The starting design is a 74-residue minibinder with two helices lying against its target, a NIF system FeS cluster assembly NifU N-terminal domain-containing protein from the Patescibacteria group.

Target: MDSYYRENILDHYKNPRNFGKLNKPTAGLKLFNSACGDVISMEVKTETASSSGKTIADIKFQGEGCAVSMASASLLTAYAKGKKITDILSLGTEDVLKLLGINLTPSRLKCALLPLETLQKTLLQIKNGNSNK

Starting binder: NRRRRLTPREREFVLRLYREEAKGAAERAARLERAIEEARRRGDRERERELRERLRAVLEDFAEAARELMEELQ

Predicted structure:
Amino acid sequence: MDSYYRENILDHYKNPRNFGKLNKPTAGLKLFNSACGDVISMEVKTETASSSGKTIADIKFQGEGCAVSMASASLLTAYAKGKKITDILSLGTEDVLKLLGINLTPSRLKCALLPLETLQKTLLQIKNGNSNK
Amino acid sequence: NRRRRLTPREREFVLRLYREEAKGAAERAARLERAIEEARRRGDRERERELRERLRAVLEDFAEAARELMEELQ
């Protein structure tokens, strides 16, 4: 059943999880995709979990774009909550496709990847900014 | 590239997705056109240029998405 289109895209587009802003985020970033006109912003709050490094305690996104990019942001933020920063930094294109549950055409893939890029760049601010929060 | 034919359920989903993409693109384009006119009225040329680039990108992306979705329906 690898060819069944996933109904979750429309649900996450119309009912986005984690949509909004955080109070006192650890880091945030806004990116624009000139190829499709999409705009995504991410805000994250991290916490230090024991010796295993930092985890994502809370996350919100805002944005405007096509159904695929907005659904991707909703699915990604739902997945990322509770995960280690390093786990999220290791995600790539195939992981986004798995979250969406379908293969995408080239134009849709570019839009679907904007949320991952935005989140990863946001997390890099925390990692490179060195831990004093 | 040989495409697998969509099941009836997959076909219904693709049509619903296309309708949502079309509606969303039209709404975003309308908002951008109003913002462009506002920027032009204020003489804010840099803002107007940025908004016109976004409008073009939205319209071109929708056109490409529509072509790709119609191919999925064949």

The binder's first helix runs along target residues Y5 to K14 and reaches the target's E64 to A67. Its second helix passes target F32, C36, T105, S107 and R108. All structures and outcomes here are computed predictions, and none has been measured. Every change is made to the binder, each round building on the current lead, the best design so far.

## Round 1

Binder F13 rests on target Y5, R6, I9 and L10, binder E20 meets target L10 and K14, and binder E68 hydrogen-bonds to target T105 and S107. What does F13L/E20Y/E68R do to affinity?

It sharply reduces predicted affinity and is dropped. No reliable bound arrangement emerges, so the contacts cannot show which change is responsible.

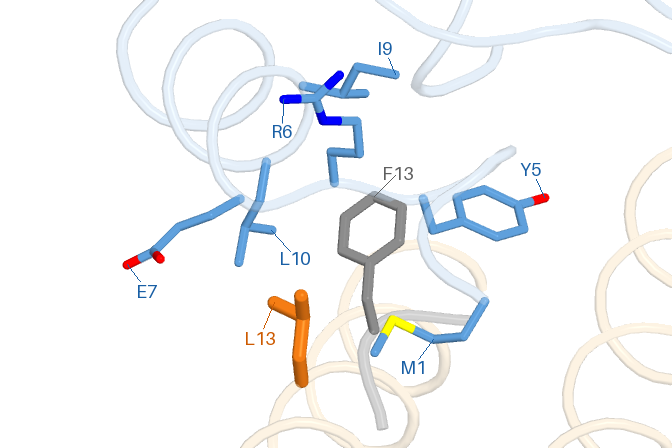
F13L beside target Y5, R6, I9 and L10, with the old side chain gray, the new one orange and the target blue. Only one of the repeated predictions is pictured each time, with dashes for its possible hydrogen bonds; the discussion ignores those that don't recur across predictions.

## Round 2

Binder R9 has no lasting contact, R28 lies against target E64 and G65, and binder A65 grazes target S107 and R108. Can you say what R9K/R28Q/A65D does to the interaction?

It greatly loosens the modelled interaction, and the starting design stays. The binder again cannot be placed with confidence, leaving the cause open.

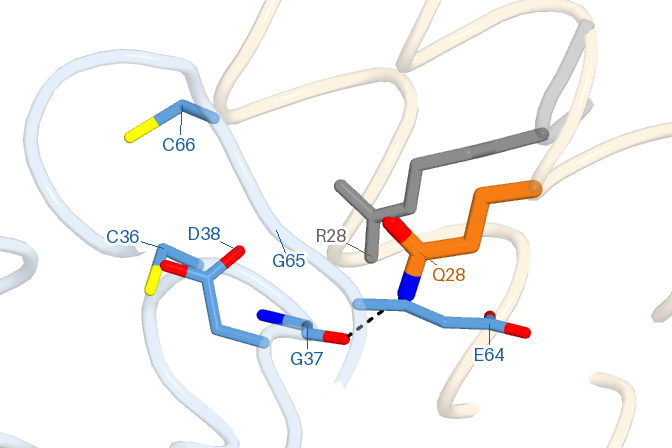
R28Q near target D38, E64 and G65.

## Round 3

R54, on the binder's second helix, leans on target F32. Is binding impaired by R54E?

No, predicted binding is about the same, and the change is not kept. Glutamate also rests on target F32, which suggests that this contact needs no positive charge.

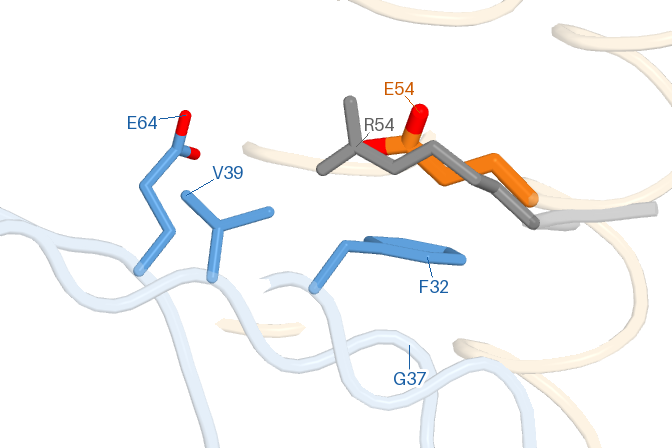
R54E beside target F32 and G37.

## Round 4

Near the binder's C-terminus, E72 only brushes target T105. What does E72Y do to affinity?

It leaves predicted affinity much as it was, so E72 stays. The tyrosine settles against target T105, but that contact apparently adds little.

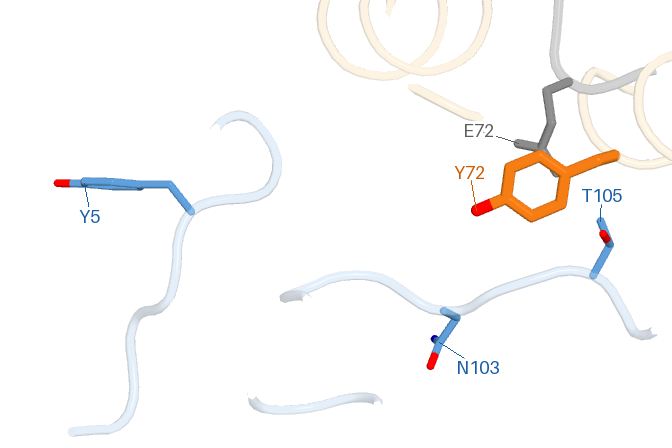
E72Y near target Y5, N103 and T105.

## Round 5

D61, on the binder's second helix, touches target C36 and forms a salt bridge with target R108. How does D61N affect the interaction?

It tightens the predicted interaction and gives a new lead. Asparagine keeps the C36 contact and hydrogen-bonds to R108. Elsewhere, binder R9 replaces R16 in pairing with target E7, and binder V14 reaches target R6. A neutral amide may suit this spot because the acidic target D38 is close by.

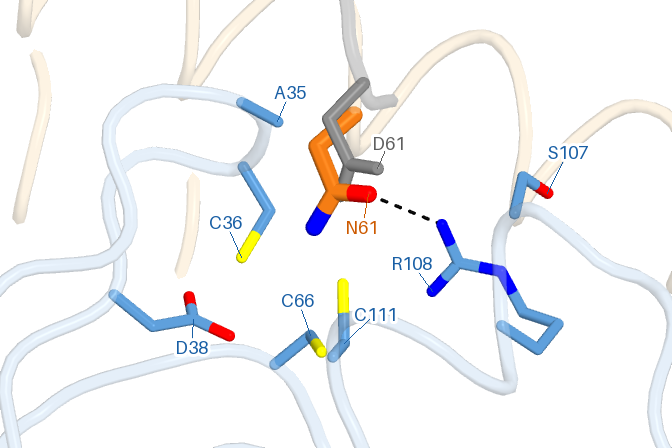
D61N among target C36, D38 and R108.

## Round 6

V14, on the binder's first helix, now sits against target R6. Does V14L impair binding?

Yes, predicted binding is impaired, and valine stays. Leucine finds no steady partner, and binder E10 and E20 lose their packing against target S3 and K14, respectively. The longer side chain may shift how the helix sits.

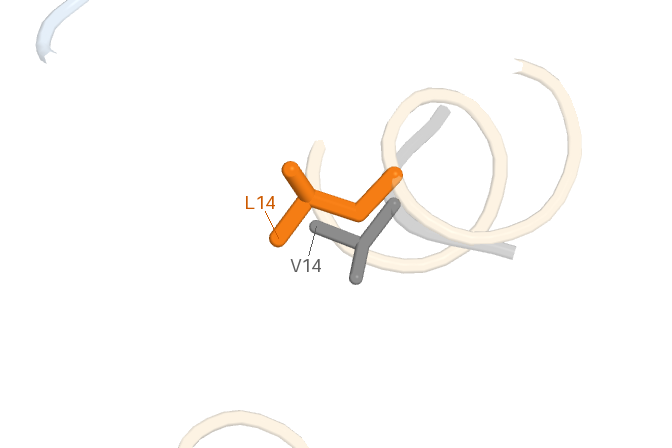
V14L, with the old binder laid onto the new pose and no target residue near enough to draw.

## Round 7

One turn along, binder L17 also touches target R6. What happens to affinity with L17A?

Computed affinity falls, and the change is dropped. Alanine contacts target Y5 instead, while binder V14 and E72 lose their contacts with target R6. Leucine may help hold this version of the binder in position.

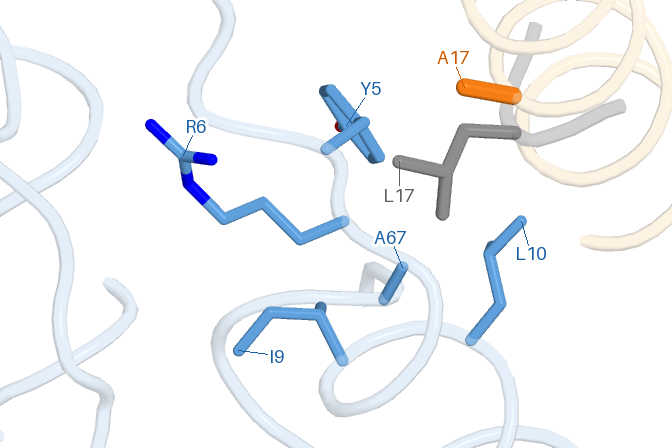
L17A near target Y5, R6 and L10.

## Round 8

In the current lead, binder F13 lies on target E7 and L10. Can you say what F13T does to the interaction?

It tightens the modelled interaction and is carried forward. Threonine nestles against target R6 and E7, and binder E21 gains a salt bridge to target R108. A small polar side chain probably suits this charged patch better than an aromatic ring.

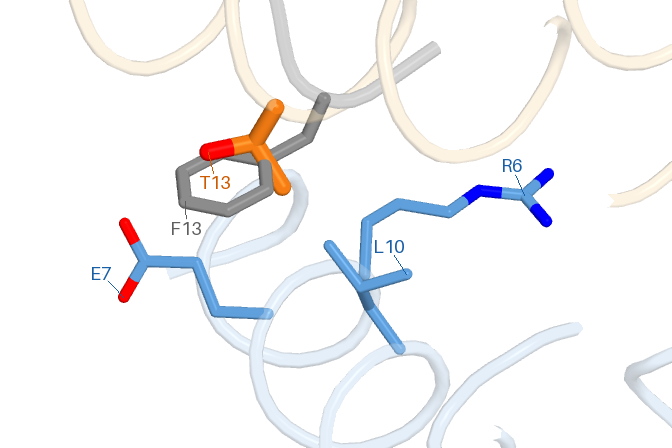
F13T beside target R6, E7 and L10.

## Round 9

Binder E12 has no steady partner, R31 pairs with target E64, and binder A65 just reaches target R108. Is binding impaired by E12R/R31K/A65I?

No, it is predicted to be preserved, and the current lead stands. R12 stays free, K31 keeps the salt bridge, and I65 presses on target R108. Binder E64 gains a bridge to R108 as binder E21 loses one, so gains and losses may cancel.

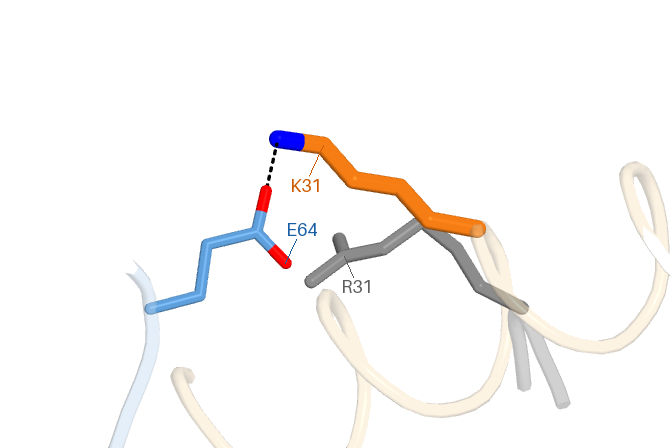
R31K opposite target E64.

## Round 10

L6 sits in a binder loop with no lasting target contact. What does L6Q do to affinity?

It leaves expected affinity essentially alone and is not kept. Glutamine makes no lasting contact either, as fits a position outside the interface.

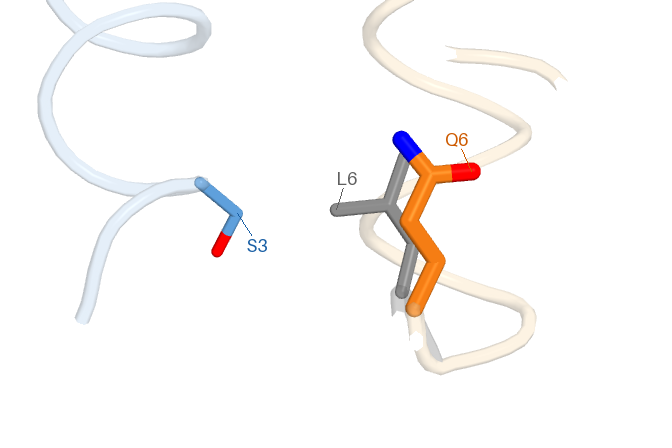
L6Q with target S3.

## Round 11

Binder N61 meets target C36 and R108, binder E64 hydrogen-bonds to target T105 and S107 while touching R108, and binder A65 skims that same arginine. What does N61W/E64L/A65D do to the interaction?

It loosens the predicted interaction and is dropped. W61 spreads over target C36, C66, S107, R108 and C111, and binder D65 forms a salt bridge with R108, but binder L64 has no steady contact. The lost hydrogen bonds may outweigh the added packing, though no change is isolated.

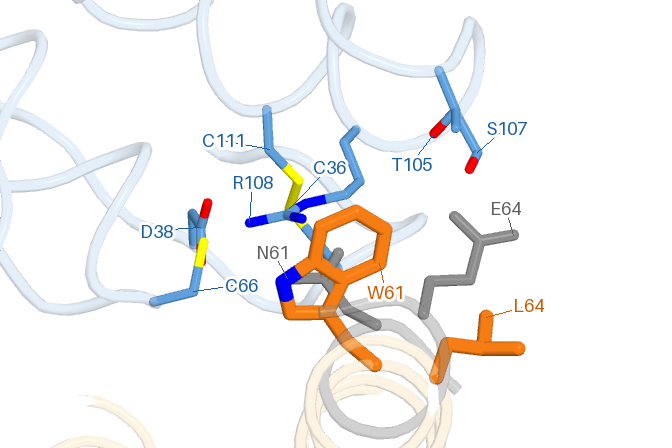
N61W/E64L among target C36, C66, T105, S107, R108 and C111.

## Round 12

R31, on the binder's first helix, forms a salt bridge with target E64. Does R31K alone impair binding?

No, modelled binding holds, and R31 stays. Lysine makes the same bridge, so either positive side chain seems to serve.

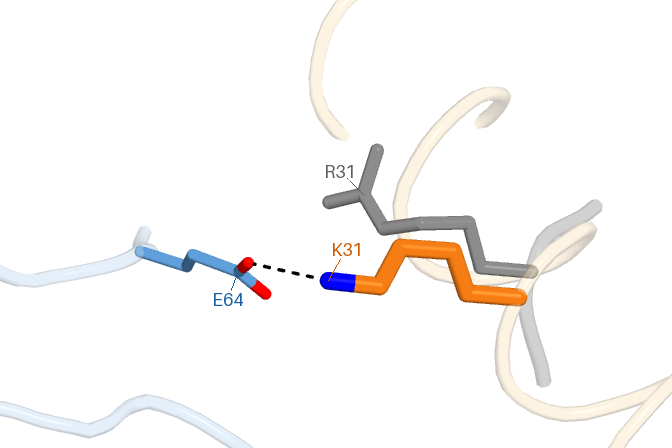
R31K beside target E64.

## Round 13

On the binder's second helix, R54 now only grazes target F32, binder A65 brushes target R108, and binder R67 has no steady contact. What does R54W/A65I/R67A do to affinity?

It raises predicted affinity, and all three changes enter the current lead. W54 lies on target F32 and G37 and hydrogen-bonds to the G37 backbone. Binder I65 fits against target C66 and R108, while binder A67 remains free. Filling two loose contacts plausibly helps, but no single change can take the credit.

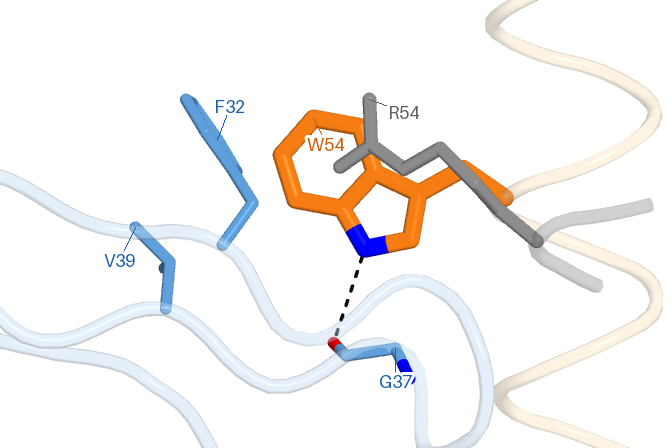
R54W beside target F32, G37 and V39.

## Round 14

Binder R16 touches target L10 close to the like-charged K14, binder W54 holds target F32 and G37, and binder E68 bonds to target T105 and R108. Can you say what R16V/W54F/E68Q does to the interaction?

It greatly loosens the computed interaction and is discarded. V16 still touches target L10. F54 contacts target F32, S34 and G37 but cannot donate the hydrogen bond, and Q68 is left with a hydrogen bond to target R108 in place of a salt bridge. The polar losses at either position could explain the fall.

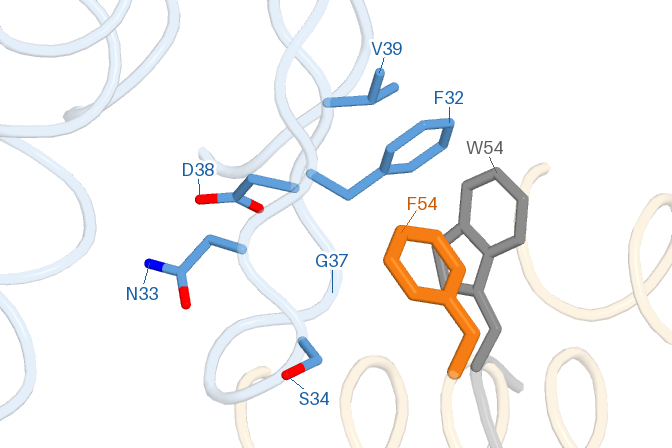
W54F near target F32, S34 and G37.

## Round 15

Binder L17 and E20 both touch target L10, E20 also bonds to target Y13 and K14, and binder E33 has no steady partner. Is binding impaired by L17A/E20L/E33R?

No, predicted binding is preserved, and the current lead stays. Both A17 and L20 reach target L10, and L20 lies along target Y13 and K14. Since L17A alone is unfavorable in round 7, its cost seems to depend on the surrounding sequence.

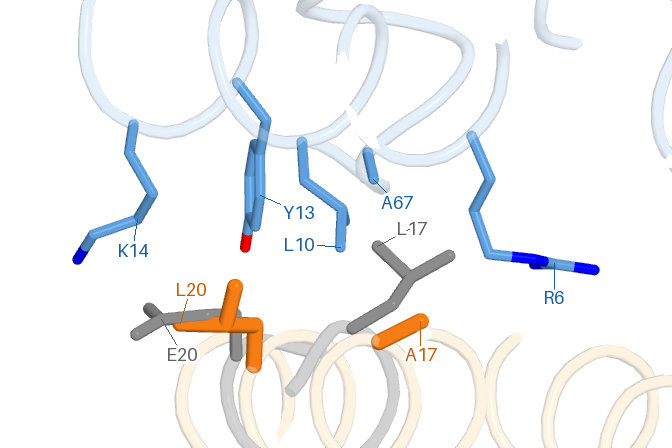
L17A/E20L beside target L10, Y13 and K14.

## Round 16

A22, on the binder's first helix, makes no lasting target contact. What does A22R do to affinity?

Predicted affinity hardly moves, and alanine stays. Even the long arginine finds no partner, so the position probably points away from the target.

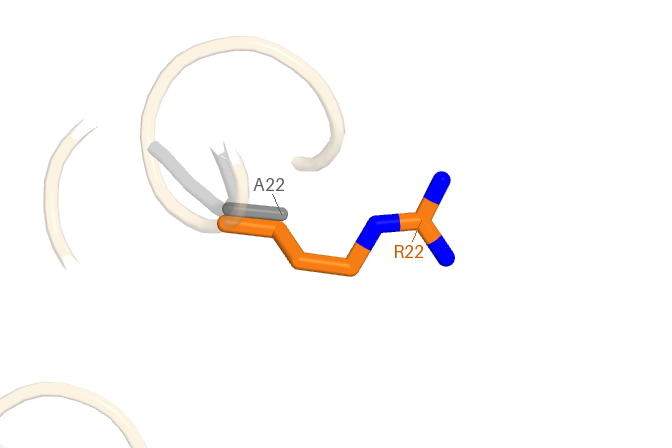
A22R, with no target residue close enough to show.

## Round 17

Binder V14 and G24 lightly touch target R6 and Y13, respectively, while binder W54 rests on target F32 and G37. How does V14T/G24S/W54K affect the interaction?

It loosens the modelled interaction a great deal and is dropped. T14 and S24 make only glancing contacts. K54 keeps target F32 but loses G37, and binder N61 loses its hydrogen bond to target R108. Removing tryptophan is a likely cause, although the other changes may contribute.

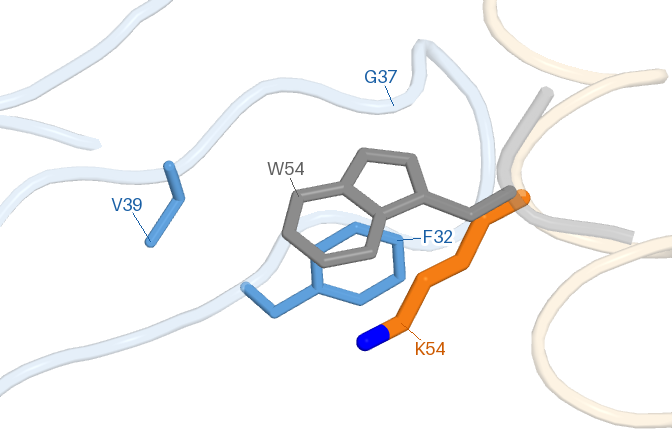
W54K near target F32, G37 and V39.

## Round 18

Binder T13 sits against target R6 and E7, hydrogen-bonding to the latter. Does T13K impair binding?

Yes, predicted binding suffers, so threonine stays. Lysine forms a salt bridge with target E7 but loses target R6, and binder R9 loses its own bridge to E7. The new charge seems merely to displace an existing pair while giving up packing.

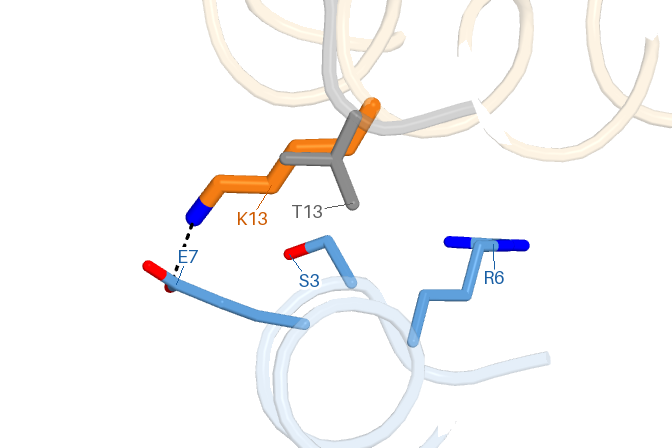
T13K beside target S3, R6 and E7.

## Round 19

Binder E20 lies across target L10, Y13 and K14, with a backbone hydrogen bond to Y13 and a salt bridge to K14. What does E20L alone do to affinity?

It leaves expected affinity about the same and is not kept. Leucine retains only the packing against target Y13 and K14, which suggests that the polar bonds here are dispensable.

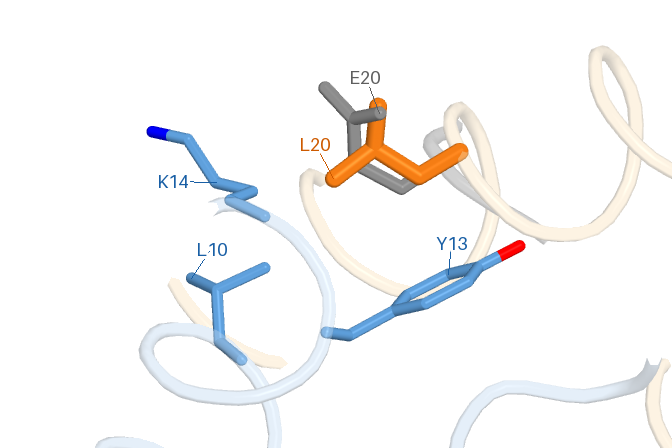
E20L against target L10, Y13 and K14.

## What does this target want from a binder?

The best design is the lead from round 13, carrying F13T/R54W/D61N/A65I/R67A. It is predicted to bind far better than the start, with a confidently modelled interface.

Final binder: NRRRRLTPRERETVLRLYREEAKGAAERAARLERAIEEARRRGDRERERELREWLRAVLENFAEIAAELMEELQ

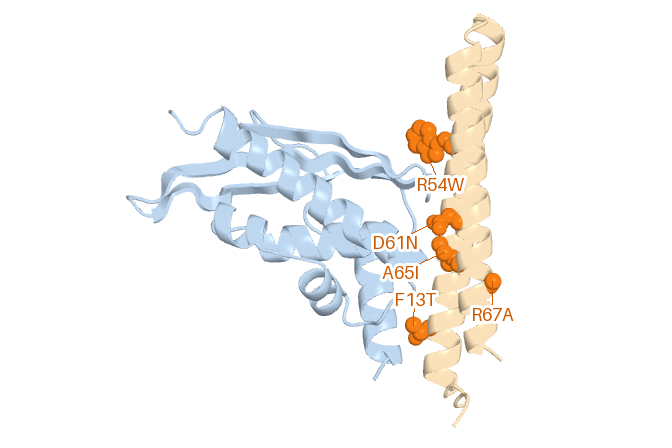
The whole final complex, with the target pale blue, the binder pale orange and the side chains that differ from the start as orange spheres.

On the binder's first helix, the predictions favor a small polar threonine at 13 against target R6 and E7, over either phenylalanine or lysine. They also favor valine over leucine at 14, and leucine is the safer choice at 17. Position 20 accepts glutamate or leucine against target Y13 and K14, and position 31 accepts arginine or lysine opposite target E64. Binder E21 and R28 cover the target's E64 to A67 stretch, though neither is tested alone.

On the second helix, the clearest predicted preference is a neutral asparagine at 61, by target C36 and R108. Grouped changes also point to tryptophan at 54, which both covers target F32 and hydrogen-bonds to the G37 backbone, to a hydrophobic isoleucine at 65 by target C66 and R108, and to glutamates at binder 64 and 68 near that arginine.

The predictions disfavor every combination that replaces binder W54, E64 or E68, or puts aspartate at 65. They give no reward for lone changes away from the interface, nor for extra bulk or a new salt bridge that comes at the expense of the hydrogen bonds at binder positions 13 and 61.